# Designing a minibinder against a Pseudoalteromonas antitoxin-domain protein

The surface this binder covers includes the target's C-terminal tail, part of its first helix, and a central stretch of helices and loops. It offers nonpolar side chains, exposed backbone groups and some charged residues. The target is an antitoxin Xre/MbcA/ParS-like toxin-binding domain-containing protein from Pseudoalteromonas, and the binder is a helical protein of 92 residues.

Target sequence: MSQEQDAWEKFLSLCQKGFISCTFSDELTEVCGGDANVASVVYYHNKDNALKWMRSKVPALKDKTPAFCARSDMPLLKTVLMSFPC

Starting binder sequence: MVEKILKKAEKVLESNYNEETKEMYREIYGSDKSDKEIKRIYRMKSLNMVEDLRLVLEKAEKKGAKSKEELLKYAMENYGMIDEDMKKKILQ

This is the structural model for those sequences.
């Protein structure tokens, strides 16, 4: 169990509280590959822009979309989500 | 034009560092970390966001955006982490 996984889990508990307010949580979860935990983190950073961010080319993701990474490189997506300020 | 937006974005992110954010970071990254260490972590993450924003804004310039408003519109459409509140603060 790495310190990175521990930080992810602690940040996740915070994001899950805010995700209760997300009115499009089912759609965001689906775009995140069915991972509601990842969806809660995406929502925390992006709020109402979460679906747009998931469909945008992101430089930190090597110009891939987060939606593509959710299907093909979830570790990279999680690393990048943890790399931004809260 | 891009550098002015980025300098303002840095200031906005720095202003978001308060006691609440510090204690949240201490909970996430370790209760044993000093205030200085926690601030260093926050600054590193802020710089990561600014660098992503730089790359997005440089693409907007190459596509012909010529004003702060056009650059920020492109960033909001193509990056996602710039919301209306941050846009307003950058444009102030």
């Amino acid at each position: 169990m790495s310190q990175e996984q521990d930080a992810w889990e602690k940040f996740l508990s915070l994001c899950q509280k805010g995700f209760i307010s997300c009115t499009f949580s089912d759609e965001l979860t689906e775009v995140c590959g069915g991972d509601a935990n990842v969806a809660s983190v995406v929502y925390y950073h992006n709020k109402d822009n979460a679906l747009k961010w998931m469909r945008s080319k992101v430089p930190a993701l090597k110009d891939k979309t987060p939606a593509f990474c959710a299907r093909s490189d979830m570790p990279l997506l999680k690393t990048v989500l943890m790399s931004f300020p809260c | 034009m891009v550098e002015k937006i980025l300098k303002k974005a840095e200031k906005v992110l720095e202003s978001n560092y308060n006691e609440e954010t510090k204690e949240m970071y201490r909970e996430i990254y370790g209760s044993d970390k000093s205030d200085k260490e926690i601030k260093r972590i926050y600054r590193m993450k802020s710089l990561n966001m600014v660098e992503d924003l730089r790359l997005v804004l440089e693409k907007a310039e190459k596509k012909g955006a010529k004003s702060k408003e056009e650059l920020l519109k492109y960033a909001m459409e193509n990056y996602g982490m710039i919301d209306e509140d941050m846009k307003k603060k950058i444009l102030q």

All structures and binding effects described here are computed, and none has been measured. Every substitution is in the binder, and each variant is compared with the parent sequence, meaning the best design up to that point.

## 1. Position 45

What happens on changing lysine 45 to asparagine? In the binder's third helix, this lysine hydrogen-bonds to the backbone of target Met82 and lies against Ser83, Phe84 and Pro85.

The variant is far more likely to bind, by the model, and becomes the parent sequence. Asparagine keeps the packing and moves the hydrogen bond to the backbone of target Ser83. A neutral amide may suit this stretch of backbone better than a long, charged side chain.

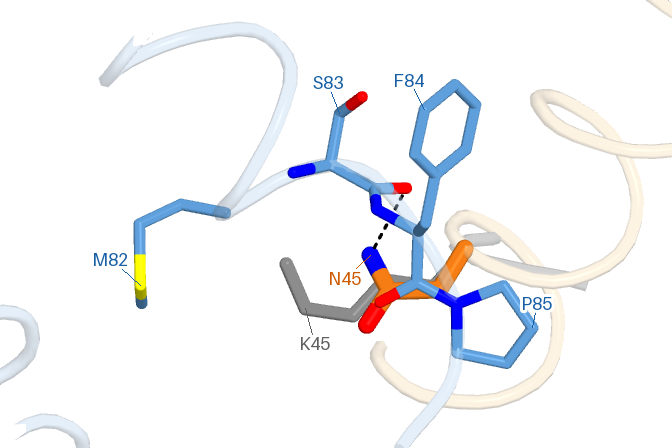
Lysine 45 to asparagine beside target Met82, Ser83, Phe84 and Pro85, with the old side chain gray, the new one orange and target residues blue. These views use one predicted model apiece and draw its polar contacts as dashes; the text counts only contacts that most of the models share.

## 2. Positions 25, 49 and 55

What comes of changing tyrosine 25 to tryptophan, methionine 49 to glutamine and leucine 55 to phenylalanine? The tyrosine, in the second helix, packs on target Cys86 and hydrogen-bonds to its backbone. In the third helix, the methionine covers target Phe84 and Pro85, and the leucine meets Pro59.

The model finds binding much less likely and cannot place the variant reliably. Losing the tyrosine hydroxyl, putting a polar group against nonpolar rings, or crowding the proline could each contribute. The parent sequence stays.

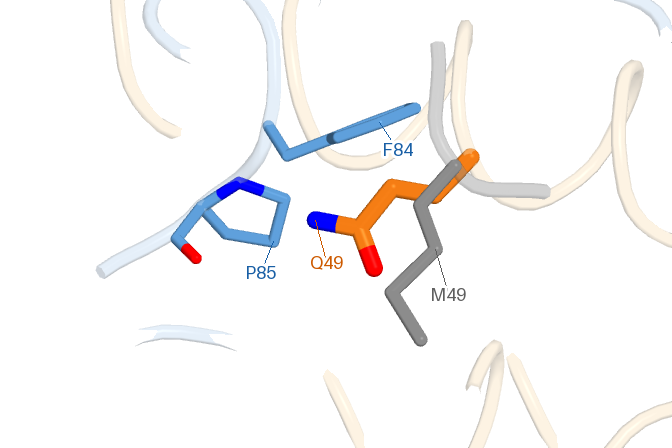
Methionine 49 to glutamine, overlaid on the parent's pose near target Phe84 and Pro85.

## 3. Positions 49, 59 and 83

How does the binder respond to changing methionine 49 to isoleucine, lysine 59 to tyrosine and aspartate 83 to threonine? The methionine rests on target Phe84 and Pro85. The lysine, later in the third helix, forms a salt bridge with target Asp63, while the loop aspartate only grazes target Asn49.

Predicted odds of binding fall sharply, and the variant is dropped. No dependable pose emerges. Tyrosine cannot preserve the salt bridge, and branched isoleucine may fit differently from flexible methionine, but these effects cannot be separated.

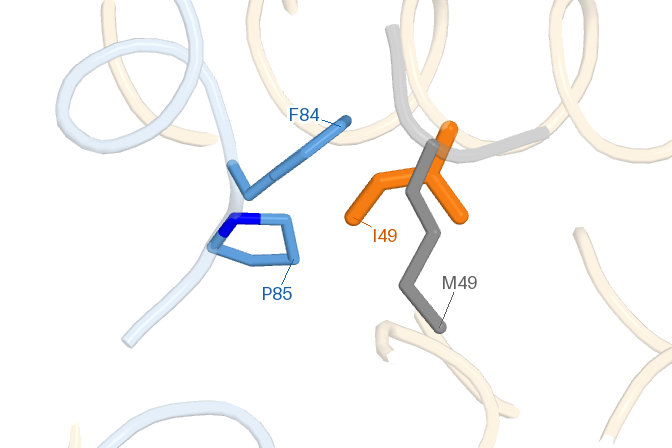
Methionine 49 to isoleucine, overlaid on the parent's pose near target Phe84 and Pro85.

## 4. Positions 52, 55 and 79

What follows from changing aspartate 52 to threonine, leucine 55 to phenylalanine and tyrosine 79 to serine? The aspartate, in the third helix, hydrogen-bonds to the backbone of target Ala60 and touches Pro59, Ala60 and Phe84. The leucine also meets target Pro59. The loop tyrosine lies on target Val58 and makes a backbone hydrogen bond to Ser56.

This variant is far less likely to bind, by the model, so the parent sequence stands. Its placement is uncertain. Threonine may be a poor replacement for the carboxylate, though either of the other substitutions could be responsible.

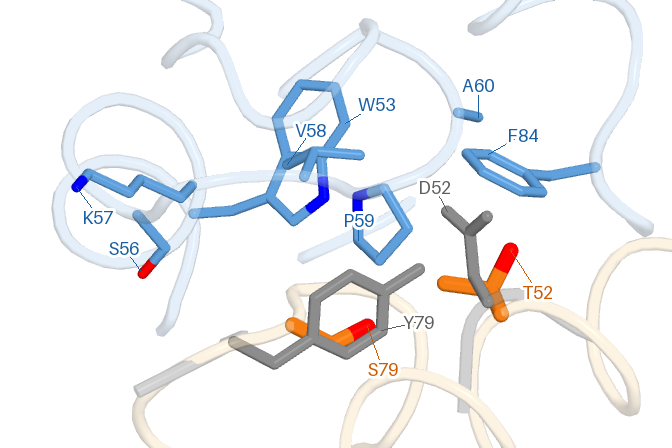
Tyrosine 79 to serine and aspartate 52 to threonine, overlaid on the parent's pose near target Ser56, Val58, Pro59, Ala60 and Phe84.

## 5. Positions 49, 78 and 80

What is the effect of changing methionine 49 to phenylalanine, asparagine 78 to valine and glycine 80 to valine? The methionine contacts target Phe84 and Pro85. The asparagine, in the fourth helix, makes a backbone hydrogen bond to target Ser56, and the loop glycine makes one to target Asn49.

Binding becomes much less likely in the model, which settles on no clear arrangement. Glycine permits backbone angles that valine resists, so loop strain is one possible cause. The set is discarded.

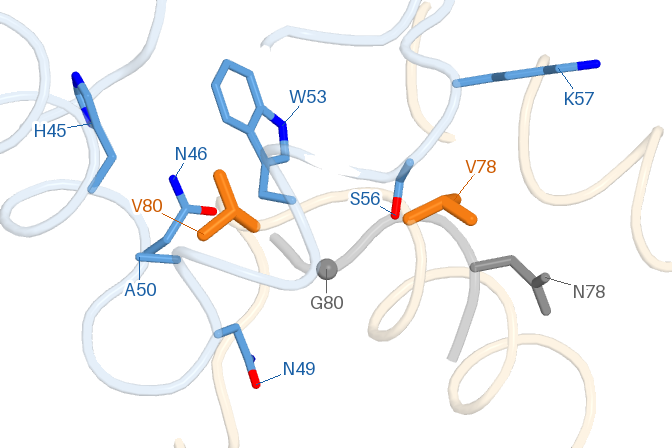
Glycine 80 to valine and asparagine 78 to valine, overlaid on the parent's pose near target Asn49, Trp53 and Ser56.

## 6. Positions 24, 25 and 56

Where does changing methionine 24 to glutamate, tyrosine 25 to phenylalanine and valine 56 to alanine lead? The methionine, in the second helix, touches target Leu14 and Cys86. The tyrosine hydrogen-bonds to the backbone of that cysteine, and the valine, in the third helix, rests on target Pro59.

The computed likelihood of binding drops steeply, leaving the parent sequence in place. Without a trustworthy pose, the explanation is tentative: the variant puts charge at a nonpolar contact, removes a hydroxyl and shrinks a packing side chain.

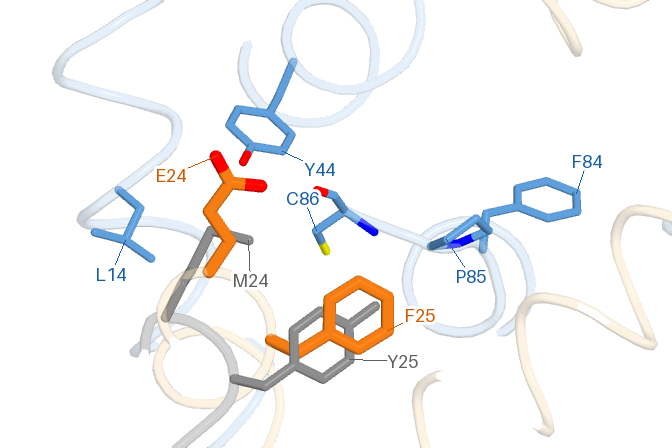
Tyrosine 25 to phenylalanine and methionine 24 to glutamate, overlaid on the parent's pose near target Leu14 and Cys86.

## 7. Position 52

What does changing aspartate 52 to glutamate do? The aspartate sits against target Pro59, Ala60 and Phe84 and hydrogen-bonds to the Ala60 backbone.

By the model, the variant is more likely to bind, and it becomes the parent sequence. Glutamate has the same partners, so the contacts alone do not explain the gain. Its extra methylene may let the carboxylate reach the backbone more comfortably.

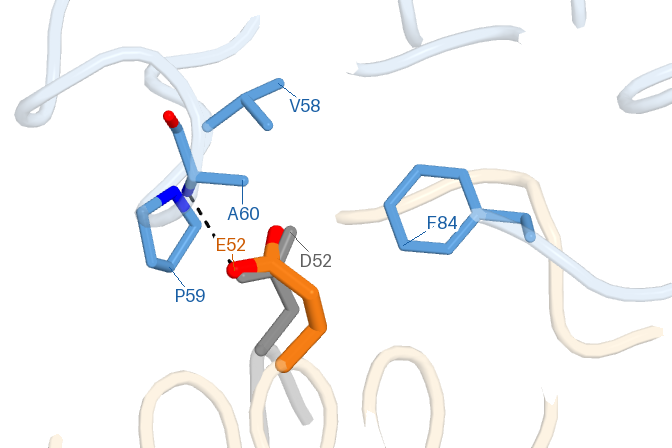
Aspartate 52 to glutamate beside target Val58, Pro59, Ala60 and Phe84.

## 8. Positions 49, 59 and 79

What results from changing methionine 49 to phenylalanine, lysine 59 to arginine and tyrosine 79 to methionine? In the current parent sequence, the methionine touches target Pro85, the lysine pairs with Asp63 and the tyrosine lies on Trp53.

The predicted chance of binding rises, and all three substitutions are carried forward. Binder Phe49 covers both target Phe84 and Pro85. Arginine keeps the salt bridge, packs on target Pro59 and hydrogen-bonds to the Lys57 backbone. Binder Met79 finds no lasting partner.

Neighboring contacts shift too: binder Leu13 takes over from Tyr42 on target Pro85, for example. Broader aromatic packing and arginine's extra hydrogen-bond donors may help, but no single substitution can be credited. Phe49 also appears in variant 5, which suggests that the valines were the trouble there.

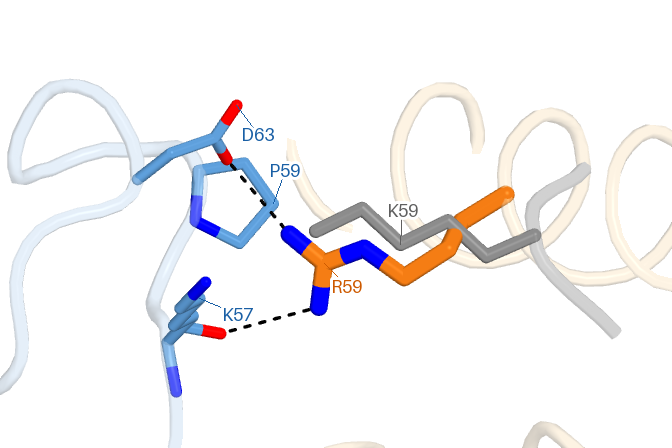
Lysine 59 to arginine beside target Lys57, Pro59 and Asp63.

## 9. Positions 24, 25 and 59

What happens after changing methionine 24 to phenylalanine, tyrosine 25 to tryptophan and arginine 59 to glutamate? The first two residues meet target Cys86, with the methionine also touching Leu14. The arginine engages target Lys57, Pro59 and Asp63.

The model rates this variant far less likely to bind and gives it no reliable position. Glutamate could repel target Asp63, while the larger rings could crowd the tail. The parent sequence is retained.

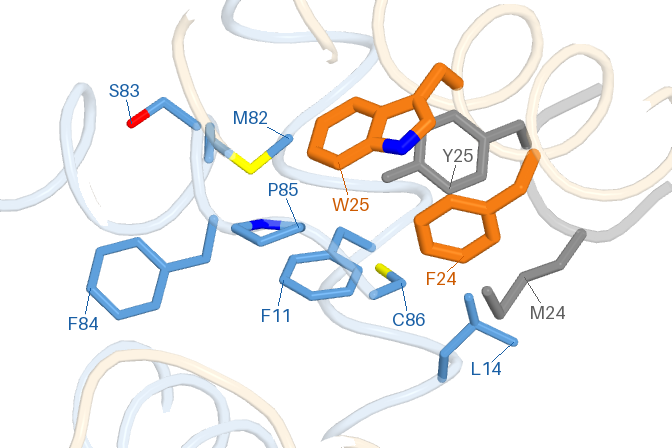
Tyrosine 25 to tryptophan and methionine 24 to phenylalanine, overlaid on the parent's pose near target Phe11, Leu14 and Cys86.

## 10. Position 33

How does changing lysine 33 to alanine affect the design? This loop residue only brushes target Gln3.

The variant is about as likely to bind, by the model, and is not adopted. Alanine makes no steady contact, suggesting that the lysine contributes little at this edge of the interface.

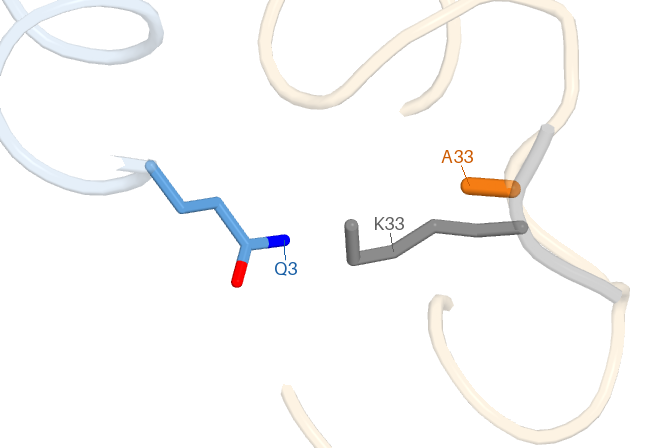
Lysine 33 to alanine near target Gln3.

## 11. Position 28

What comes of changing isoleucine 28 to valine? From the second helix, the isoleucine packs against target Ala7 and Phe11.

Predicted binding is essentially unchanged, and the parent sequence keeps isoleucine. Valine reaches the same partners, while binder Tyr29 gains a hydrogen bond to the target Met82 backbone and binder Tyr42 touches target Pro85 again. Either branched, nonpolar side chain seems adequate here.

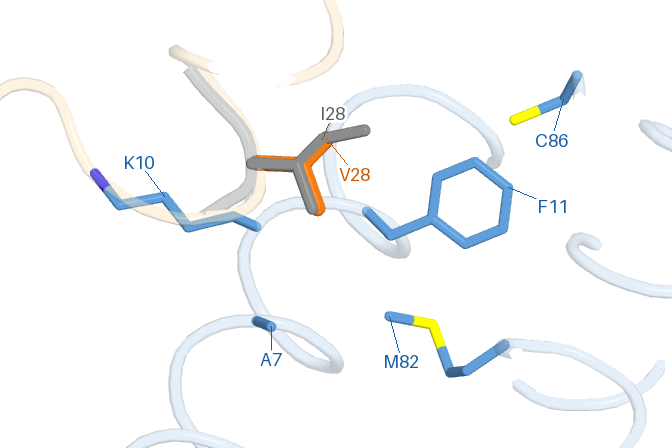
Isoleucine 28 to valine beside target Ala7, Lys10 and Phe11.

## 12. Positions 52, 77 and 81

What follows from changing glutamate 52 to glutamine, glutamate 77 to arginine and methionine 81 to alanine? Binder Glu52 touches target Pro59, Ala60 and Phe84. Binder Glu77, in the fourth helix, makes a backbone hydrogen bond to target Lys52. The loop methionine nestles among target His45, Trp53, Leu81 and Phe84.

Binding is far less likely, by the model, and the variant is set aside. Glutamine retains only target Ala60, including the hydrogen bond. Arginine brings positive charge close to target Lys52. Alanine keeps a backbone hydrogen bond to target Asn46 but packs only on Phe84. Binder Phe49 also loses target Phe84, and binder Asn48 and Glu84 lose hydrogen bonds. Repulsion and reduced packing probably share the blame.

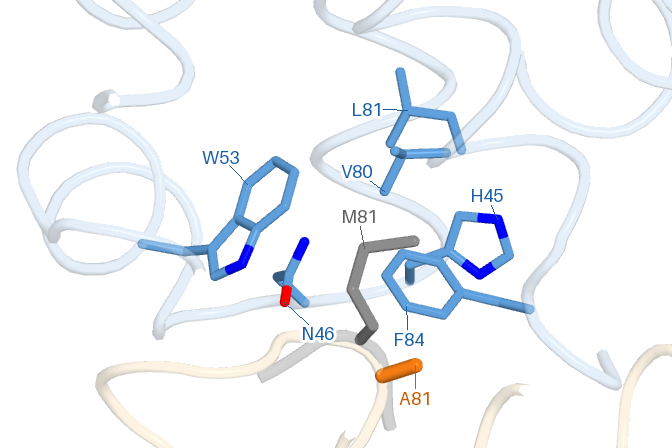
Methionine 81 to alanine among target His45, Asn46, Trp53, Leu81 and Phe84.

## 13. Position 45

What is the effect of changing asparagine 45 to glutamine? The asparagine hydrogen-bonds to the target Ser83 backbone and packs along Ser83, Phe84 and Pro85.

The model sees little difference in the likelihood of binding, so asparagine stays. Glutamine preserves the packing but bonds to the target Met82 backbone, as lysine did. The benefit in variant 1 therefore seems to come from having a neutral amide, whichever backbone group it engages.

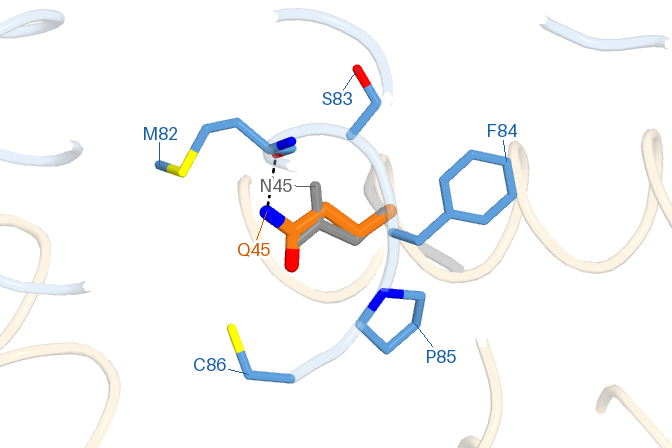
Asparagine 45 to glutamine beside target Met82, Ser83, Phe84 and Pro85.

## 14. Position 27

How does the binder respond to changing glutamate 27 to proline? The glutamate sits in the second helix and makes only glancing contact with target Lys10.

The variant's computed chance of binding is much lower, and it is not kept. Proline still grazes target Lys10, but binder Met24 loses target Leu14, binder Tyr25 loses its hydrogen bond to target Cys86, and binder Leu13 leaves target Pro85. Proline lacks the backbone NH used in helical hydrogen bonding, so it probably distorts the helix and displaces its neighbors.

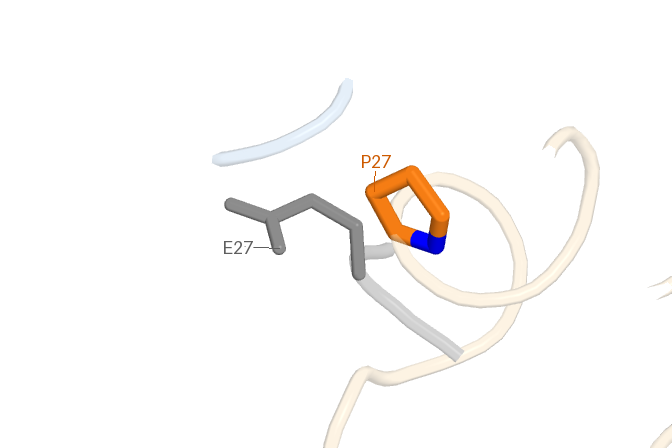
Glutamate 27 to proline, with no target residue close enough to be drawn.

## 15. Position 45

What does changing asparagine 45 to tyrosine do? The asparagine lies along target Ser83, Phe84 and Pro85 and bonds to the Ser83 backbone.

This variant is less likely to bind, by the model, and the parent sequence holds. Tyrosine packs on the same residues and bonds to the target Met82 backbone, but binder Leu13 loses target Pro85. Since glutamine makes the same switch of hydrogen bond without penalty, the ring's bulk is the likelier cause.

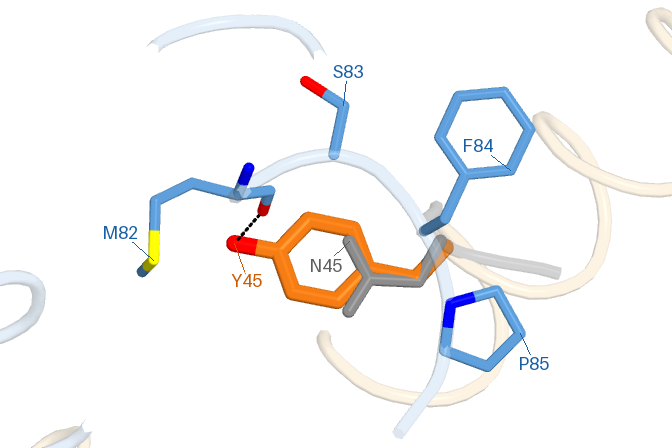
Asparagine 45 to tyrosine beside target Met82, Ser83, Phe84 and Pro85.

## 16. Positions 28, 33 and 49

What results from changing isoleucine 28 to alanine, lysine 33 to methionine and phenylalanine 49 to asparagine? The isoleucine meets target Ala7 and Phe11, the lysine skims Gln3, and the phenylalanine covers Phe84 and Pro85.

The model judges binding far less likely, with no convincing pose, and the variant is dropped. Because position 33 tolerates alanine, lost nonpolar packing at positions 28 and 49 is the more plausible explanation.

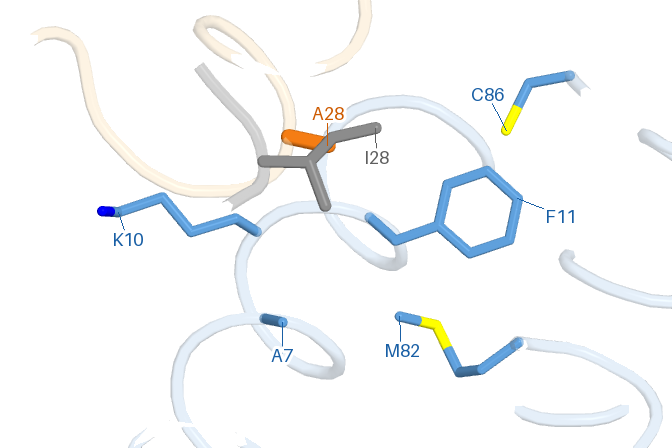
Isoleucine 28 to alanine, overlaid on the parent's pose near target Ala7, Lys10 and Phe11.

## What the predictions favor

The best design is variant 8, which carries Asn45, Phe49, Glu52, Arg59 and Met79. It is far more likely to bind than the starting design, by the model, and its interface is predicted with confidence.

Final binder sequence: MVEKILKKAEKVLESNYNEETKEMYREIYGSDKSDKEIKRIYRMNSLNFVEELRLVLERAEKKGAKSKEELLKYAMENMGMIDEDMKKKILQ

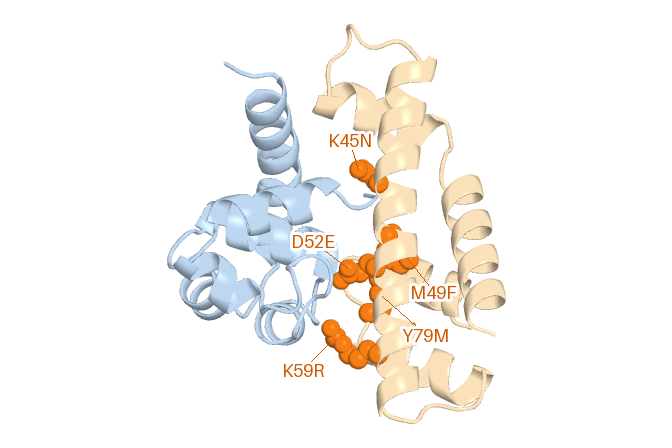
The final complex, with the target pale blue, the binder pale orange and side chains that differ from the start as orange spheres.

Along the target's tail, the predictions favor a neutral amide at binder position 45 and nonpolar cover for target Phe84 and Pro85, supplied by binder Phe49. Binder Met24 and Tyr25 hold target Cys86, and isoleucine or valine at binder position 28 suits target Ala7 and Phe11.

At the target's central loop, they favor binder Glu52 against the Ala60 backbone and a positive side chain at binder position 59 facing Asp63. Binder Leu55 and Val56 cover target Pro59, while binder Met81 fills the space beside target His45 and Trp53. The case for positions 24, 25, 49, 55, 56, 59 and 81 rests on contacts and combined substitutions, so it is less certain.

The clearest things to avoid are proline at binder position 27 and lysine or tyrosine at position 45. More tentatively, the predictions disfavor like charges facing target Asp63 or Lys52, valines at binder positions 78 and 80, and small or polar replacements for the binder's nonpolar contacts.